# Substitutions in a minibinder against an Oedothorax gibbosus LRRCT protein

A loop tyrosine stands out at the site considered here, next to a strand bearing isoleucines and a glycine. The target is an LRRCT domain-containing protein from Oedothorax gibbosus, possibly a single domain of it. Every structure and binding outcome below is computed, not measured.

Target: MFPRRTKLRIIGLSYNKISTLPSDIFSDMPFLEQVFLAGNMMAVLPEETFQPVMSQLKILTVRGNPIKCDCSIAWVLQERVVKGNCYAPKAIRDKPFSQLTRRDIRC

Starting 90-residue minibinder: MLKKRVDLNPNGDPNALLDRFEIEIDGDKLTVTFFDKDGEILAQFIMTKTLEAIAEMFEEFKELLEELKKAPPEIKDLLRDEIKELKEEQ

Co-folded model of the target and the binder:
């Protein structure tokens, strides 16, 4: 299958009711700089899905998703370009990732 | 299904990054695609056609409003009519 998206710099997928992404969706997108996923239905933000593009991304927006902020999201704490907020657990609901600590996620 | 094309580089400026964009409306699906002069896709926005999604697209790609000012009147009228219809459904 030919990669038809190799020159893509910006992909906007906000407000699409997305729960999961194929783990390889961003493979072979060496120029991707901006990914917008606001207002979807993702509870998990898997590191492996985004890892192929994290070194060159300028922004990844995931605000307005029902994200569970547990140890699985620890990789985000080191990534200033990832913009979003927690939905679960209730104690940290609505907390922006920029204010999140390892203690918040028990990691 | 509706598909419209907007030329962003009518004077052929060889330094322009963006050449054109296309708007596609298919039911409640809205797609906006930006192309370079070689026909490669540089940016693509896919959304459910709602007021929230359209507003978000303009926040995510602020340059889009400036590019829409270059669009023919029928494109501006199309977007205005779609937004008006969505407001009436609320």
């Amino acid at each position: 299958m030919f990669p038809r998206r190799t020159k893509l710099r910006i992909i906007g997928l906000s407000y699409n009711k997305i729960s999961t992404l194929p783990s390889d969706i961003f493979s072979d997108m060496p120029f991707l700089e901006q990914v917008f996923l606001a207002g979807n239905m993702m509870a998990v933000l898997p590191e492996e899905t985004f890892q192929p593009v994290m070194s060159q991304l300028k922004i990844l927006t995931v605000r307005g998703n029902p994200i569970k902020c547990d140890c699985s999201i620890a990789w985000v704490l080191q990534e200033r370009v990832v913009k979003g907020n927690c939905y679960a657990p209730k104690a940290i609901r609505d907390k922006p990732f920029s204010q999140l600590t390892r203690r918040d996620i028990r990691c | 299904m509706l598909k419209k094309r907007v030329d962003l580089n009518p004077n052929g400026d060889p330094n322009a990054l963006l050449d054109r964009f296309e708007i596609e409306i298919d039911g409640d699906k809205l797609t906006v695609t930006f192309f370079d002069k070689d026909g490669e896709i540089l940016a693509q926005f896919i959304m459910t056609k709602t007021l929230e999604a359209i507003a978000e697209m303009f926040e995510e790609f602020k340059e889009l409003l400036e590019e829409l000012k270059k669009a023919p009147p029928e494109i501006k009228d199309l977007l205005r009519d779609e937004i008006k219809e969505l407001k009436e459904e609320q």

The binder's fourth strand pairs with the target backbone from Arg9 to Tyr15, while its first helix covers target Tyr15, Phe36 and Ile10. All substitutions are in the binder, and each mutant is compared with the template, the best design so far.

## 1. Positions 43, 65 and 67

This mutant combines p.Ala43Leu, at a strand residue touching target Ile10, with p.Leu65Pro and p.Glu67Asp, at loop residues lacking steady contacts. With these substitutions, the binder is predicted to bind better, and it becomes the template. Leu43 and Pro65 both pack on target Ile10, while Asp67 forms a salt bridge with target Arg9 and Leu68 settles against it. Fuller burial of the isoleucine and charge pairing may both contribute.

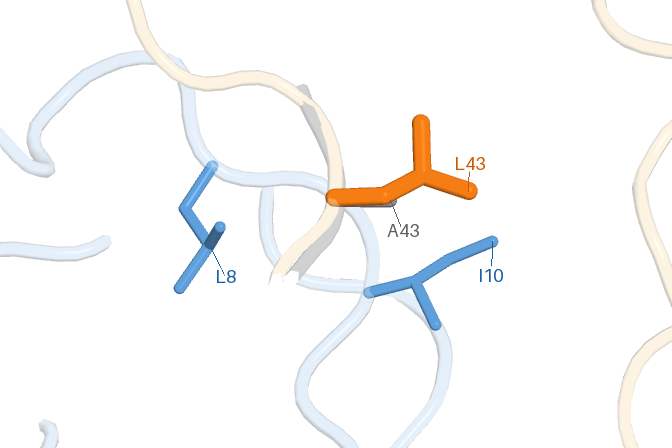
Binder p.Ala43Leu near target Leu8 and Ile10, with the old side chain gray, the new one orange and target residues blue. Throughout, dashed lines are the polar contacts of just the one model drawn; the description keeps to bonds found in a majority of the models.

## 2. Positions 44, 45, 46 and 60

Here p.Gln44Met, p.Phe45Trp and p.Ile46His alter strand residues contacting target Arg5, Ile10 and Leu13, respectively; p.Glu60Met removes a hydrogen-bond partner of target Ser14. The mutant is far inferior to the template in predicted binding. Strand pairing persists, but His46 loses the Leu13 packing, Met60 cannot replace the Ser14 bond, and binder Glu56 turns toward that serine, abandoning target Tyr15 and Arg63. Backbone pairing alone appears insufficient.

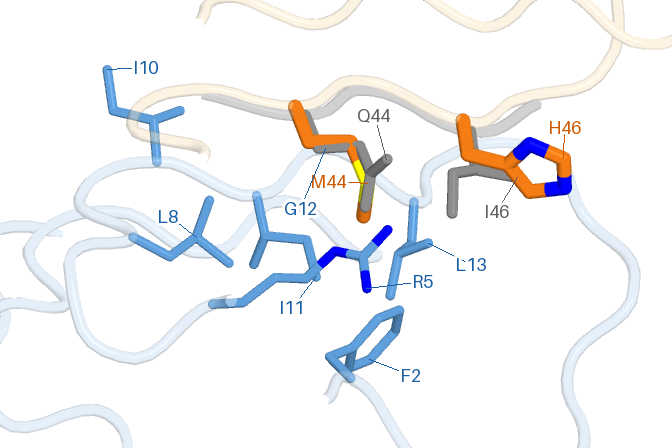
Binder p.Gln44Met and p.Ile46His near target Phe2, Arg5 and Leu13.

## 3. Positions 42, 47, 51 and 64

The substitution p.Leu42Val changes a strand residue resting on target Lys7; p.Met47Gln, p.Leu51Asp and p.Leu64Met affect residues with little or no contact. The modeled complex suggests essentially unchanged binding, and the template stays. Val42 keeps the backbone pairing and packs on target Arg9 instead, plausibly trading one long aliphatic stem for another.

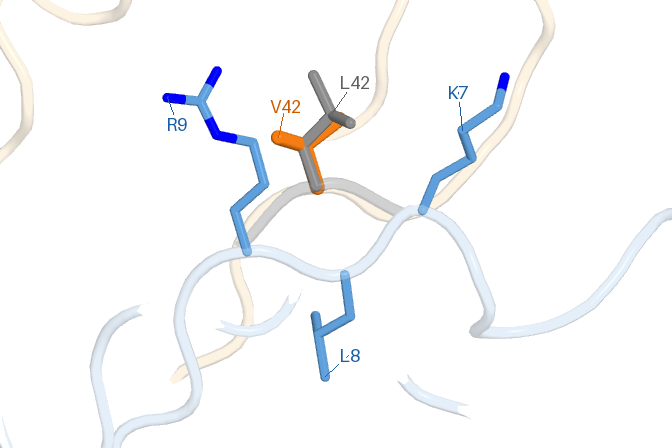
Binder p.Leu42Val near target Lys7, Leu8 and Arg9.

## 4. Positions 42, 45, 53 and 63

This mutant carries p.Leu42Ala, p.Phe45Tyr, p.Ala53Glu and p.Glu63Gln, at residues packing on target Lys7, Ile10, Tyr15 and Ile59, respectively. It is predicted to bind far more loosely than the template. No reliable pose emerges, so contacts cannot explain the result, though a hydroxyl at 45 or a larger residue at 53 might fit poorly.

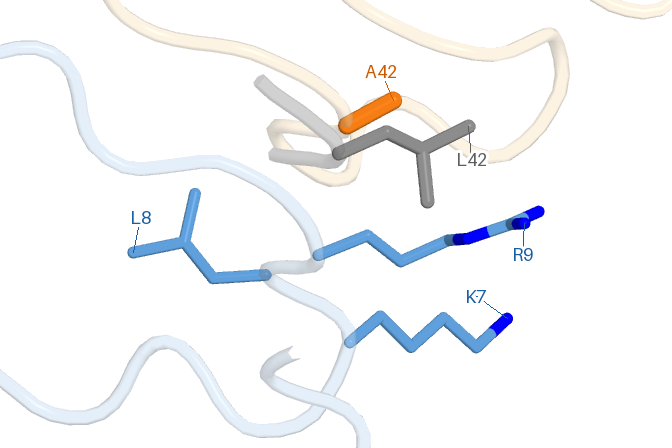
Binder p.Leu42Ala with target Lys7, Leu8 and Arg9.

## 5. Positions 36, 40, 42 and 43

The substitutions p.Asp36Asn, p.Glu40Asp and p.Leu42Val surround target Lys7, which Asp36 only grazes, and p.Leu43Met alters a contact with target Ile10. The binder is expected to bind about equally well, so the template is kept. Asp40 still meets Lys7, Val42 moves to target Arg9, and Met43 covers Ile10, suggesting that similar side chains are interchangeable here.

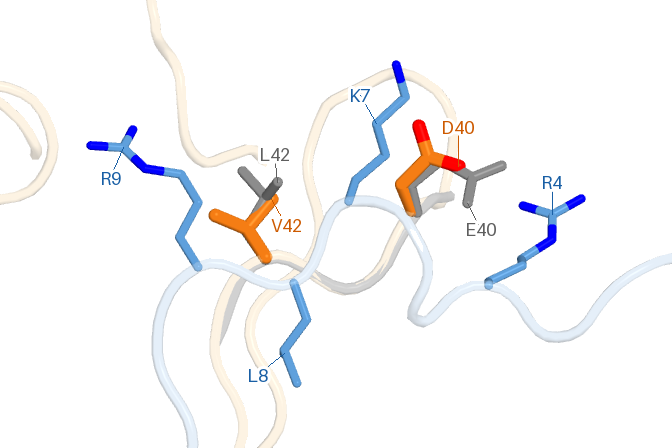
Binder p.Leu42Val and p.Glu40Asp near target Arg4, Lys7 and Arg9.

## 6. Positions 45, 56, 63 and 68

Here p.Phe45Glu, p.Glu56Arg, p.Glu63Gln and p.Leu68Ala replace partners of target Ile10, Arg63, Ile59 and Arg9, respectively. Predicted binding is far inferior to the template's. Glu45 and Pro65 lose Ile10, positions 67 and 68 release Arg9, and Arg56 sets a positive charge beside target Arg63. Lost hydrophobic cover and repulsion are both plausible causes.

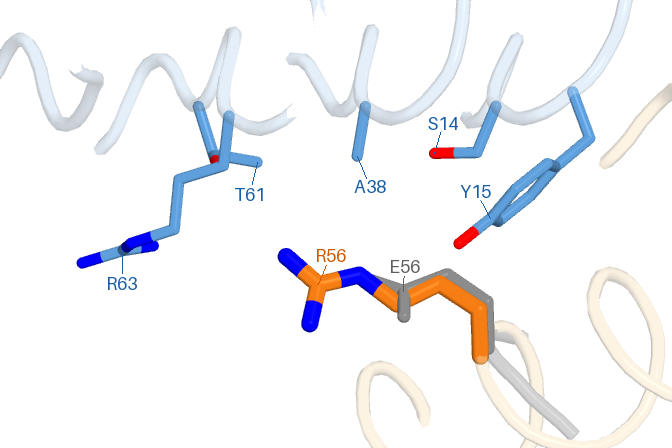
Binder p.Glu56Arg near target Tyr15 and Arg63.

## 7. Positions 42, 65 and 67

The substitutions p.Leu42Glu, p.Pro65His and p.Asp67Gln affect contacts with target Lys7, Ile10 and Arg9, respectively. The model suggests looser binding than the template's. Glu42 gains a salt bridge to Arg9, but binder residues 65, 67 and 68 all disengage. The new ion pair apparently cannot compensate for that loop.

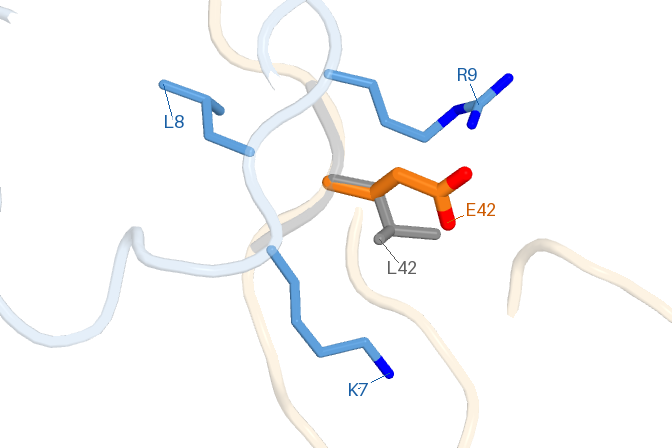
Binder p.Leu42Glu near target Lys7 and Arg9.

## 8. Positions 52, 53 and 64

Both p.Glu52Gly and p.Ala53Gln change helix residues lying against target Tyr15, while p.Leu64Phe enlarges one that brushes target Ile10 and Gln34. Computed binding is much looser than with the template. The pose shifts, none of the new residues makes steady contact, and binder Glu56 also leaves the tyrosine. Glycine may weaken the helix, and glutamine may need more room than alanine.

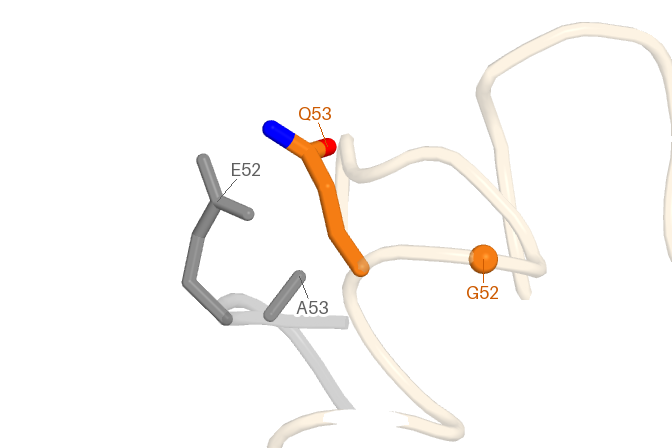
Binder p.Glu52Gly and p.Ala53Gln, with the old binder laid onto the new pose and no target residue close enough to draw.

## 9. Positions 52, 56 and 63

Helix glutamates change through p.Glu52Gln and p.Glu56His, both against target Tyr15, and p.Glu63Gln, against target Phe36 and Ile59. The binder is predicted to bind about as well, and the template stays. Gln52 and His56 keep the tyrosine covered, and His56 reaches target Ala38. The salt bridge from 56 to target Arg63 disappears, so it seems dispensable in this setting.

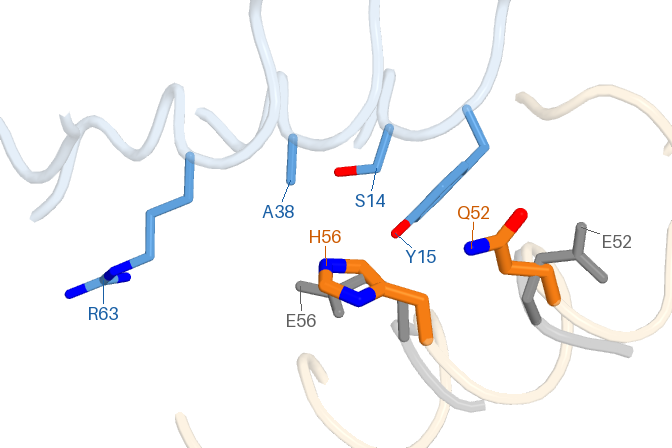
Binder p.Glu56His and p.Glu52Gln near target Tyr15, Ala38 and Arg63.

## 10. Positions 46, 56 and 60

This mutant combines p.Ile46Leu, p.Glu56Trp and p.Glu60Met, at contacts with target Leu13, Tyr15 and Ser14, respectively. It is expected to be a far poorer binder than the template. Leu46 adds target Ile11 and Trp56 spreads from target Gly12 to Phe36, but the hydrogen bonds from 60 to Ser14 and from Thr48 to Tyr15 vanish. Added bulk may displace these polar contacts.

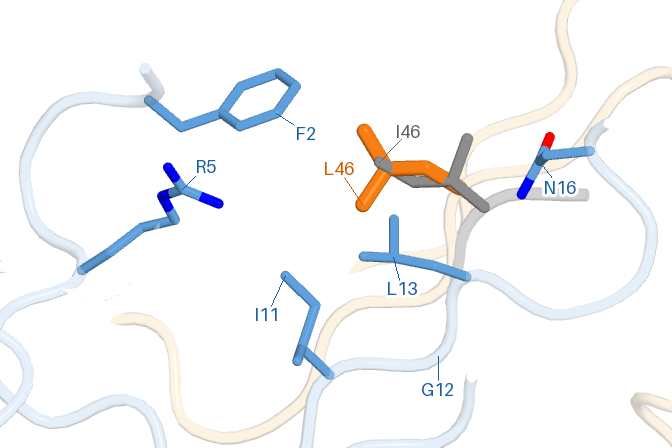
Binder p.Ile46Leu near target Ile11, Leu13 and Asn16.

## 11. Positions 40, 41, 52 and 63

The substitutions p.Glu40Asp, p.Glu52Asp and p.Glu63Asp shorten acids touching target Lys7, Tyr15 and Ile59, respectively; p.Ile41Met changes a backbone partner of target Leu8. The modeled complex indicates little change in binding, and the template is retained. The shorter acids keep those contacts, which may explain the tolerance. Asp40 also forms a salt bridge with Lys7 and Met41 reaches target Pro3, without evident net benefit.

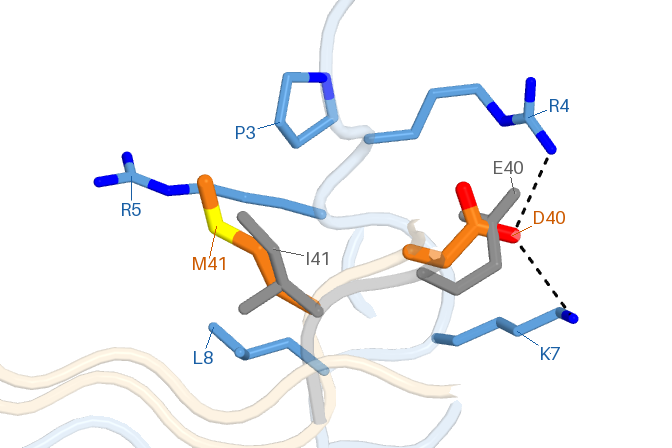
Binder p.Ile41Met and p.Glu40Asp near target Pro3, Arg4 and Lys7.

## 12. Positions 44, 47, 48 and 73

Here p.Gln44Asn and p.Thr48Asp alter strand residues hydrogen-bonded to target Arg5 and the Tyr15 backbone, respectively; p.Met47Gln and p.Pro73Gly involve little or no contact. This mutant is predicted to bind more tightly and becomes the template. Asn44 gives up Arg5, but Asp48 forms a salt bridge with target Lys17, both keep their backbone pairing, and Phe45 reaches target Phe36. The new bridge may secure the strand's end, though no mutant isolates it.

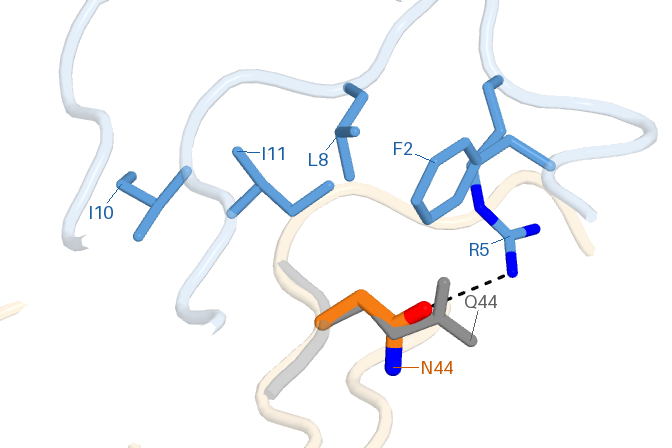
Binder p.Gln44Asn near target Phe2, Arg5 and Ile10.

## 13. Positions 29, 42, 52 and 53

The substitutions p.Lys29Glu and p.Leu42Tyr change partners of target Asn16 and Lys7; p.Glu52Gln and p.Ala53Lys lie against target Tyr15. The binder is expected to bind far worse than the template. Lys53 still meets the tyrosine, but 29 and 52 disengage and the strand slips, with Ile41 now pairing to target Arg9 and Ile10. Bulk at 42 or 53 may disturb the register.

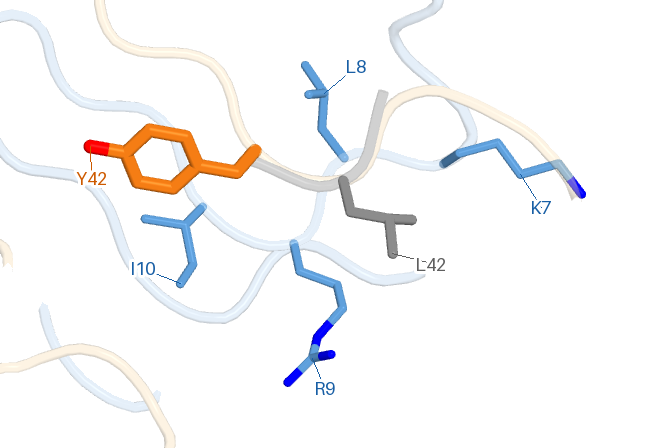
Binder p.Leu42Tyr near target Lys7, Arg9 and Ile10.

## 14. Positions 44, 48 and 65

The reversions p.Asn44Gln and p.Asp48Thr affect strand residues paired with target Ile10 and Tyr15, and p.Pro65Leu restores the original residue at another Ile10 contact. Predicted binding falls far below the template's. Gln44 regains target Arg5, but Thr48 lacks the bridge to target Lys17 and Leu65 leaves Ile10. This supports the earlier substitutions as a group without separating them.

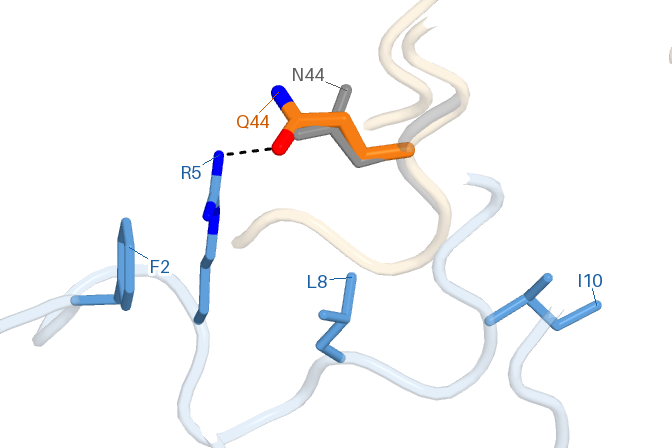
Binder p.Asn44Gln near target Arg5 and Ile10.

## 15. Positions 36, 40, 56 and 63

The substitutions p.Asp36Gln, p.Glu40Tyr and p.Glu56Gln remove acids paired with target Lys7, Arg4 and Arg63, respectively; p.Glu63Val alters a contact with target Phe36 and Ile59. The model suggests much looser binding than the template's. Val63 keeps its contacts, but Tyr40 pairs with the target backbone, the strand changes register and Leu43 leaves target Ile10. The lost charges may have helped align the strand.

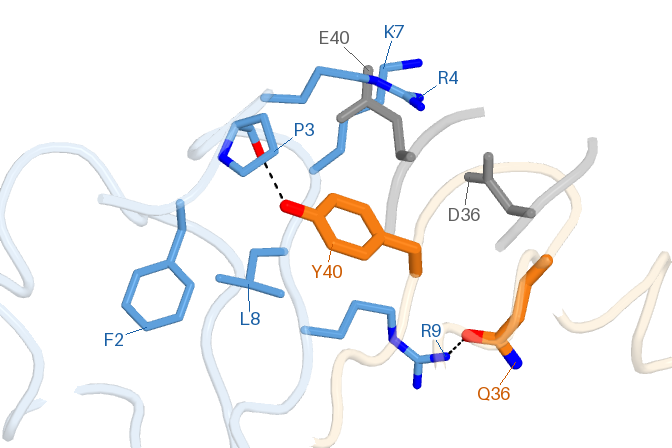
Binder p.Glu40Tyr and p.Asp36Gln near target Arg4, Lys7 and Arg9, with the old binder laid onto the new pose.

## 16. Positions 43, 56 and 68

This mutant carries p.Leu43Ala, p.Glu56Ala and p.Leu68Gln, at residues packing on target Ile10, Tyr15 and Arg9, respectively. It is expected to bind far more loosely than the template. Both alanines keep those partners, but 56 loses target Ala38 and Arg63, Gln68 disengages, and Pro65 leaves Ile10. Thinner packing is the likely cost.

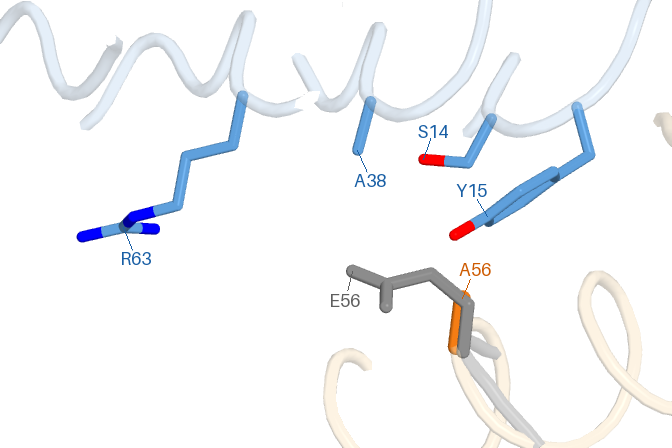
Binder p.Glu56Ala near target Tyr15, Ala38 and Arg63.

## 17. Positions 40, 43, 52 and 60

Here p.Glu40Leu, p.Leu43His, p.Glu52Ala and p.Glu60Lys replace partners of target Arg4, Ile10, Tyr15 and Ser14, respectively. Binding is predicted to be far worse than the template's. The complex has no dependable pose to interpret, although losing acids and gaining a lysine plausibly suits this basic site poorly.

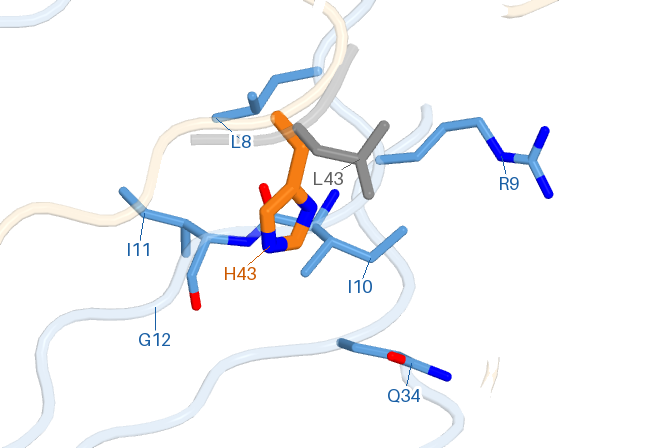
Binder p.Leu43His near target Ile10 and Gln34, with the mutant laid onto the earlier design's pose.

## 18. Positions 39, 41, 44 and 68

The substitutions p.Gly39Glu and p.Ile41Trp enlarge loop residues grazing target Arg4; p.Asn44Leu changes a backbone partner of target Ile10 and Gly12, and p.Leu68Tyr a contact with target Arg9. The mutant is far inferior to the template in computed binding. It docks differently: Trp41 takes over Arg9 and Ile10, Leu44 loses its pairing and Tyr68 disengages. The large indole may favor a competing alignment.

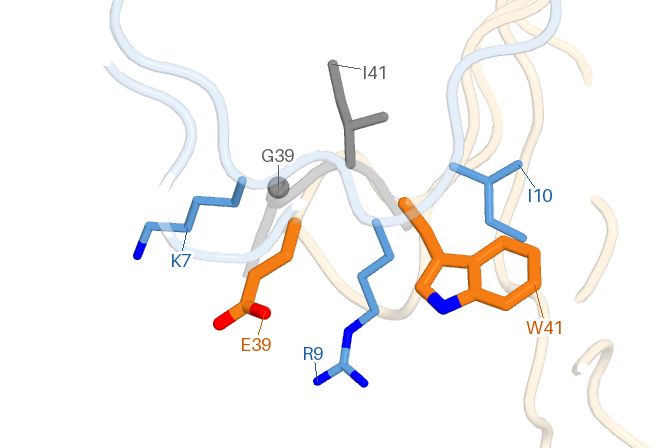
Binder p.Ile41Trp and p.Gly39Glu near target Lys7, Arg9 and Ile10, with the old binder laid onto the new pose.

## 19. Positions 46, 63 and 64

This mutant combines p.Ile46Asn, p.Glu63Asp and p.Leu64Phe, at residues packing on target Leu13, Ile59 and Ile10, respectively. Modeling suggests far looser binding than the template's and yields no trustworthy pose. Since Asp63 is tolerated in mutant 11, a polar residue at 46 or a bulky ring at 64 is the likelier cause.

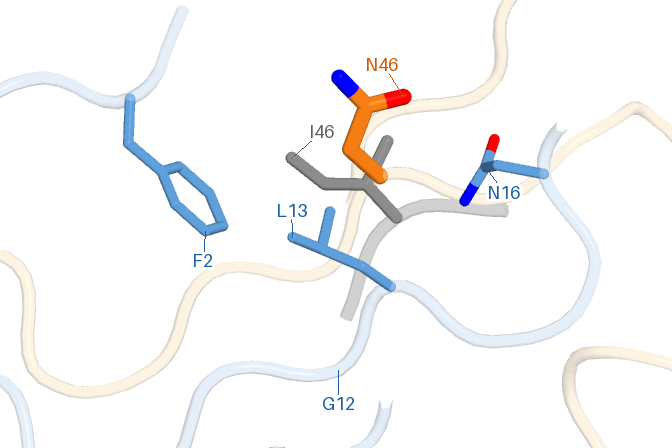
Binder p.Ile46Asn with target Gly12, Leu13 and Asn16.

## Final design and site preferences

Mutant 12 is the best overall, with a confidently modeled interface and predicted binding far better than the start's. It carries p.Ala43Leu, p.Gln44Asn, p.Met47Gln, p.Thr48Asp, p.Leu65Pro, p.Glu67Asp and p.Pro73Gly.

Final sequence: MLKKRVDLNPNGDPNALLDRFEIEIDGDKLTVTFFDKDGEILLNFIQDKTLEAIAEMFEEFKELPEDLKKAPGEIKDLLRDEIKELKEEQ

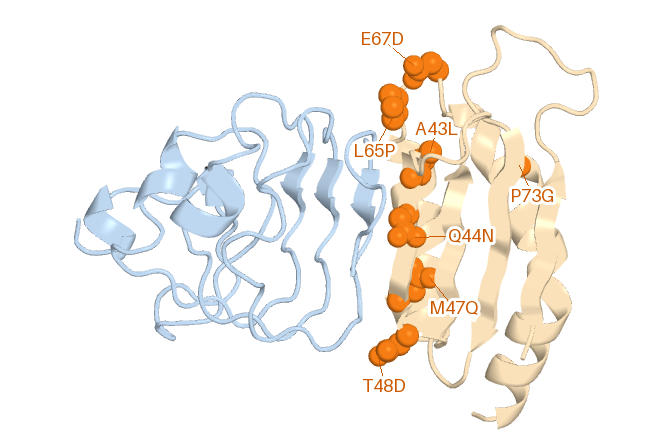
The final complex, with the target pale blue, the binder pale orange and side chains differing from the start as orange spheres.

Because substitutions come in groups, preferences at single positions remain inferences. The predictions favor a binder strand, residues 42 to 48, paired in register with target Arg9 to Tyr15. Its packing comes from leucine or valine at 42, leucine or methionine at 43, Phe45 and Ile46. Binder Leu64 and Pro65 complete the cover over target Ile10, while Leu68 rests on target Arg9.

On the helix, the models favor a small Ala53 and glutamate or histidine at 56 against target Tyr15, with Glu60 hydrogen-bonded to target Ser14. Positions 52 and 63 accept glutamate, aspartate or glutamine. Acids at binder positions 36, 40, 48 and 67 complement target Lys7, Arg4, Lys17 and Arg9, respectively.

The predictions argue against replacing Phe45, Ile46 or Glu60, enlarging Ala53, placing arginine at 56, shrinking the hydrophobic contacts, and adding large aromatics at 40 to 42, 56, 64 or 68.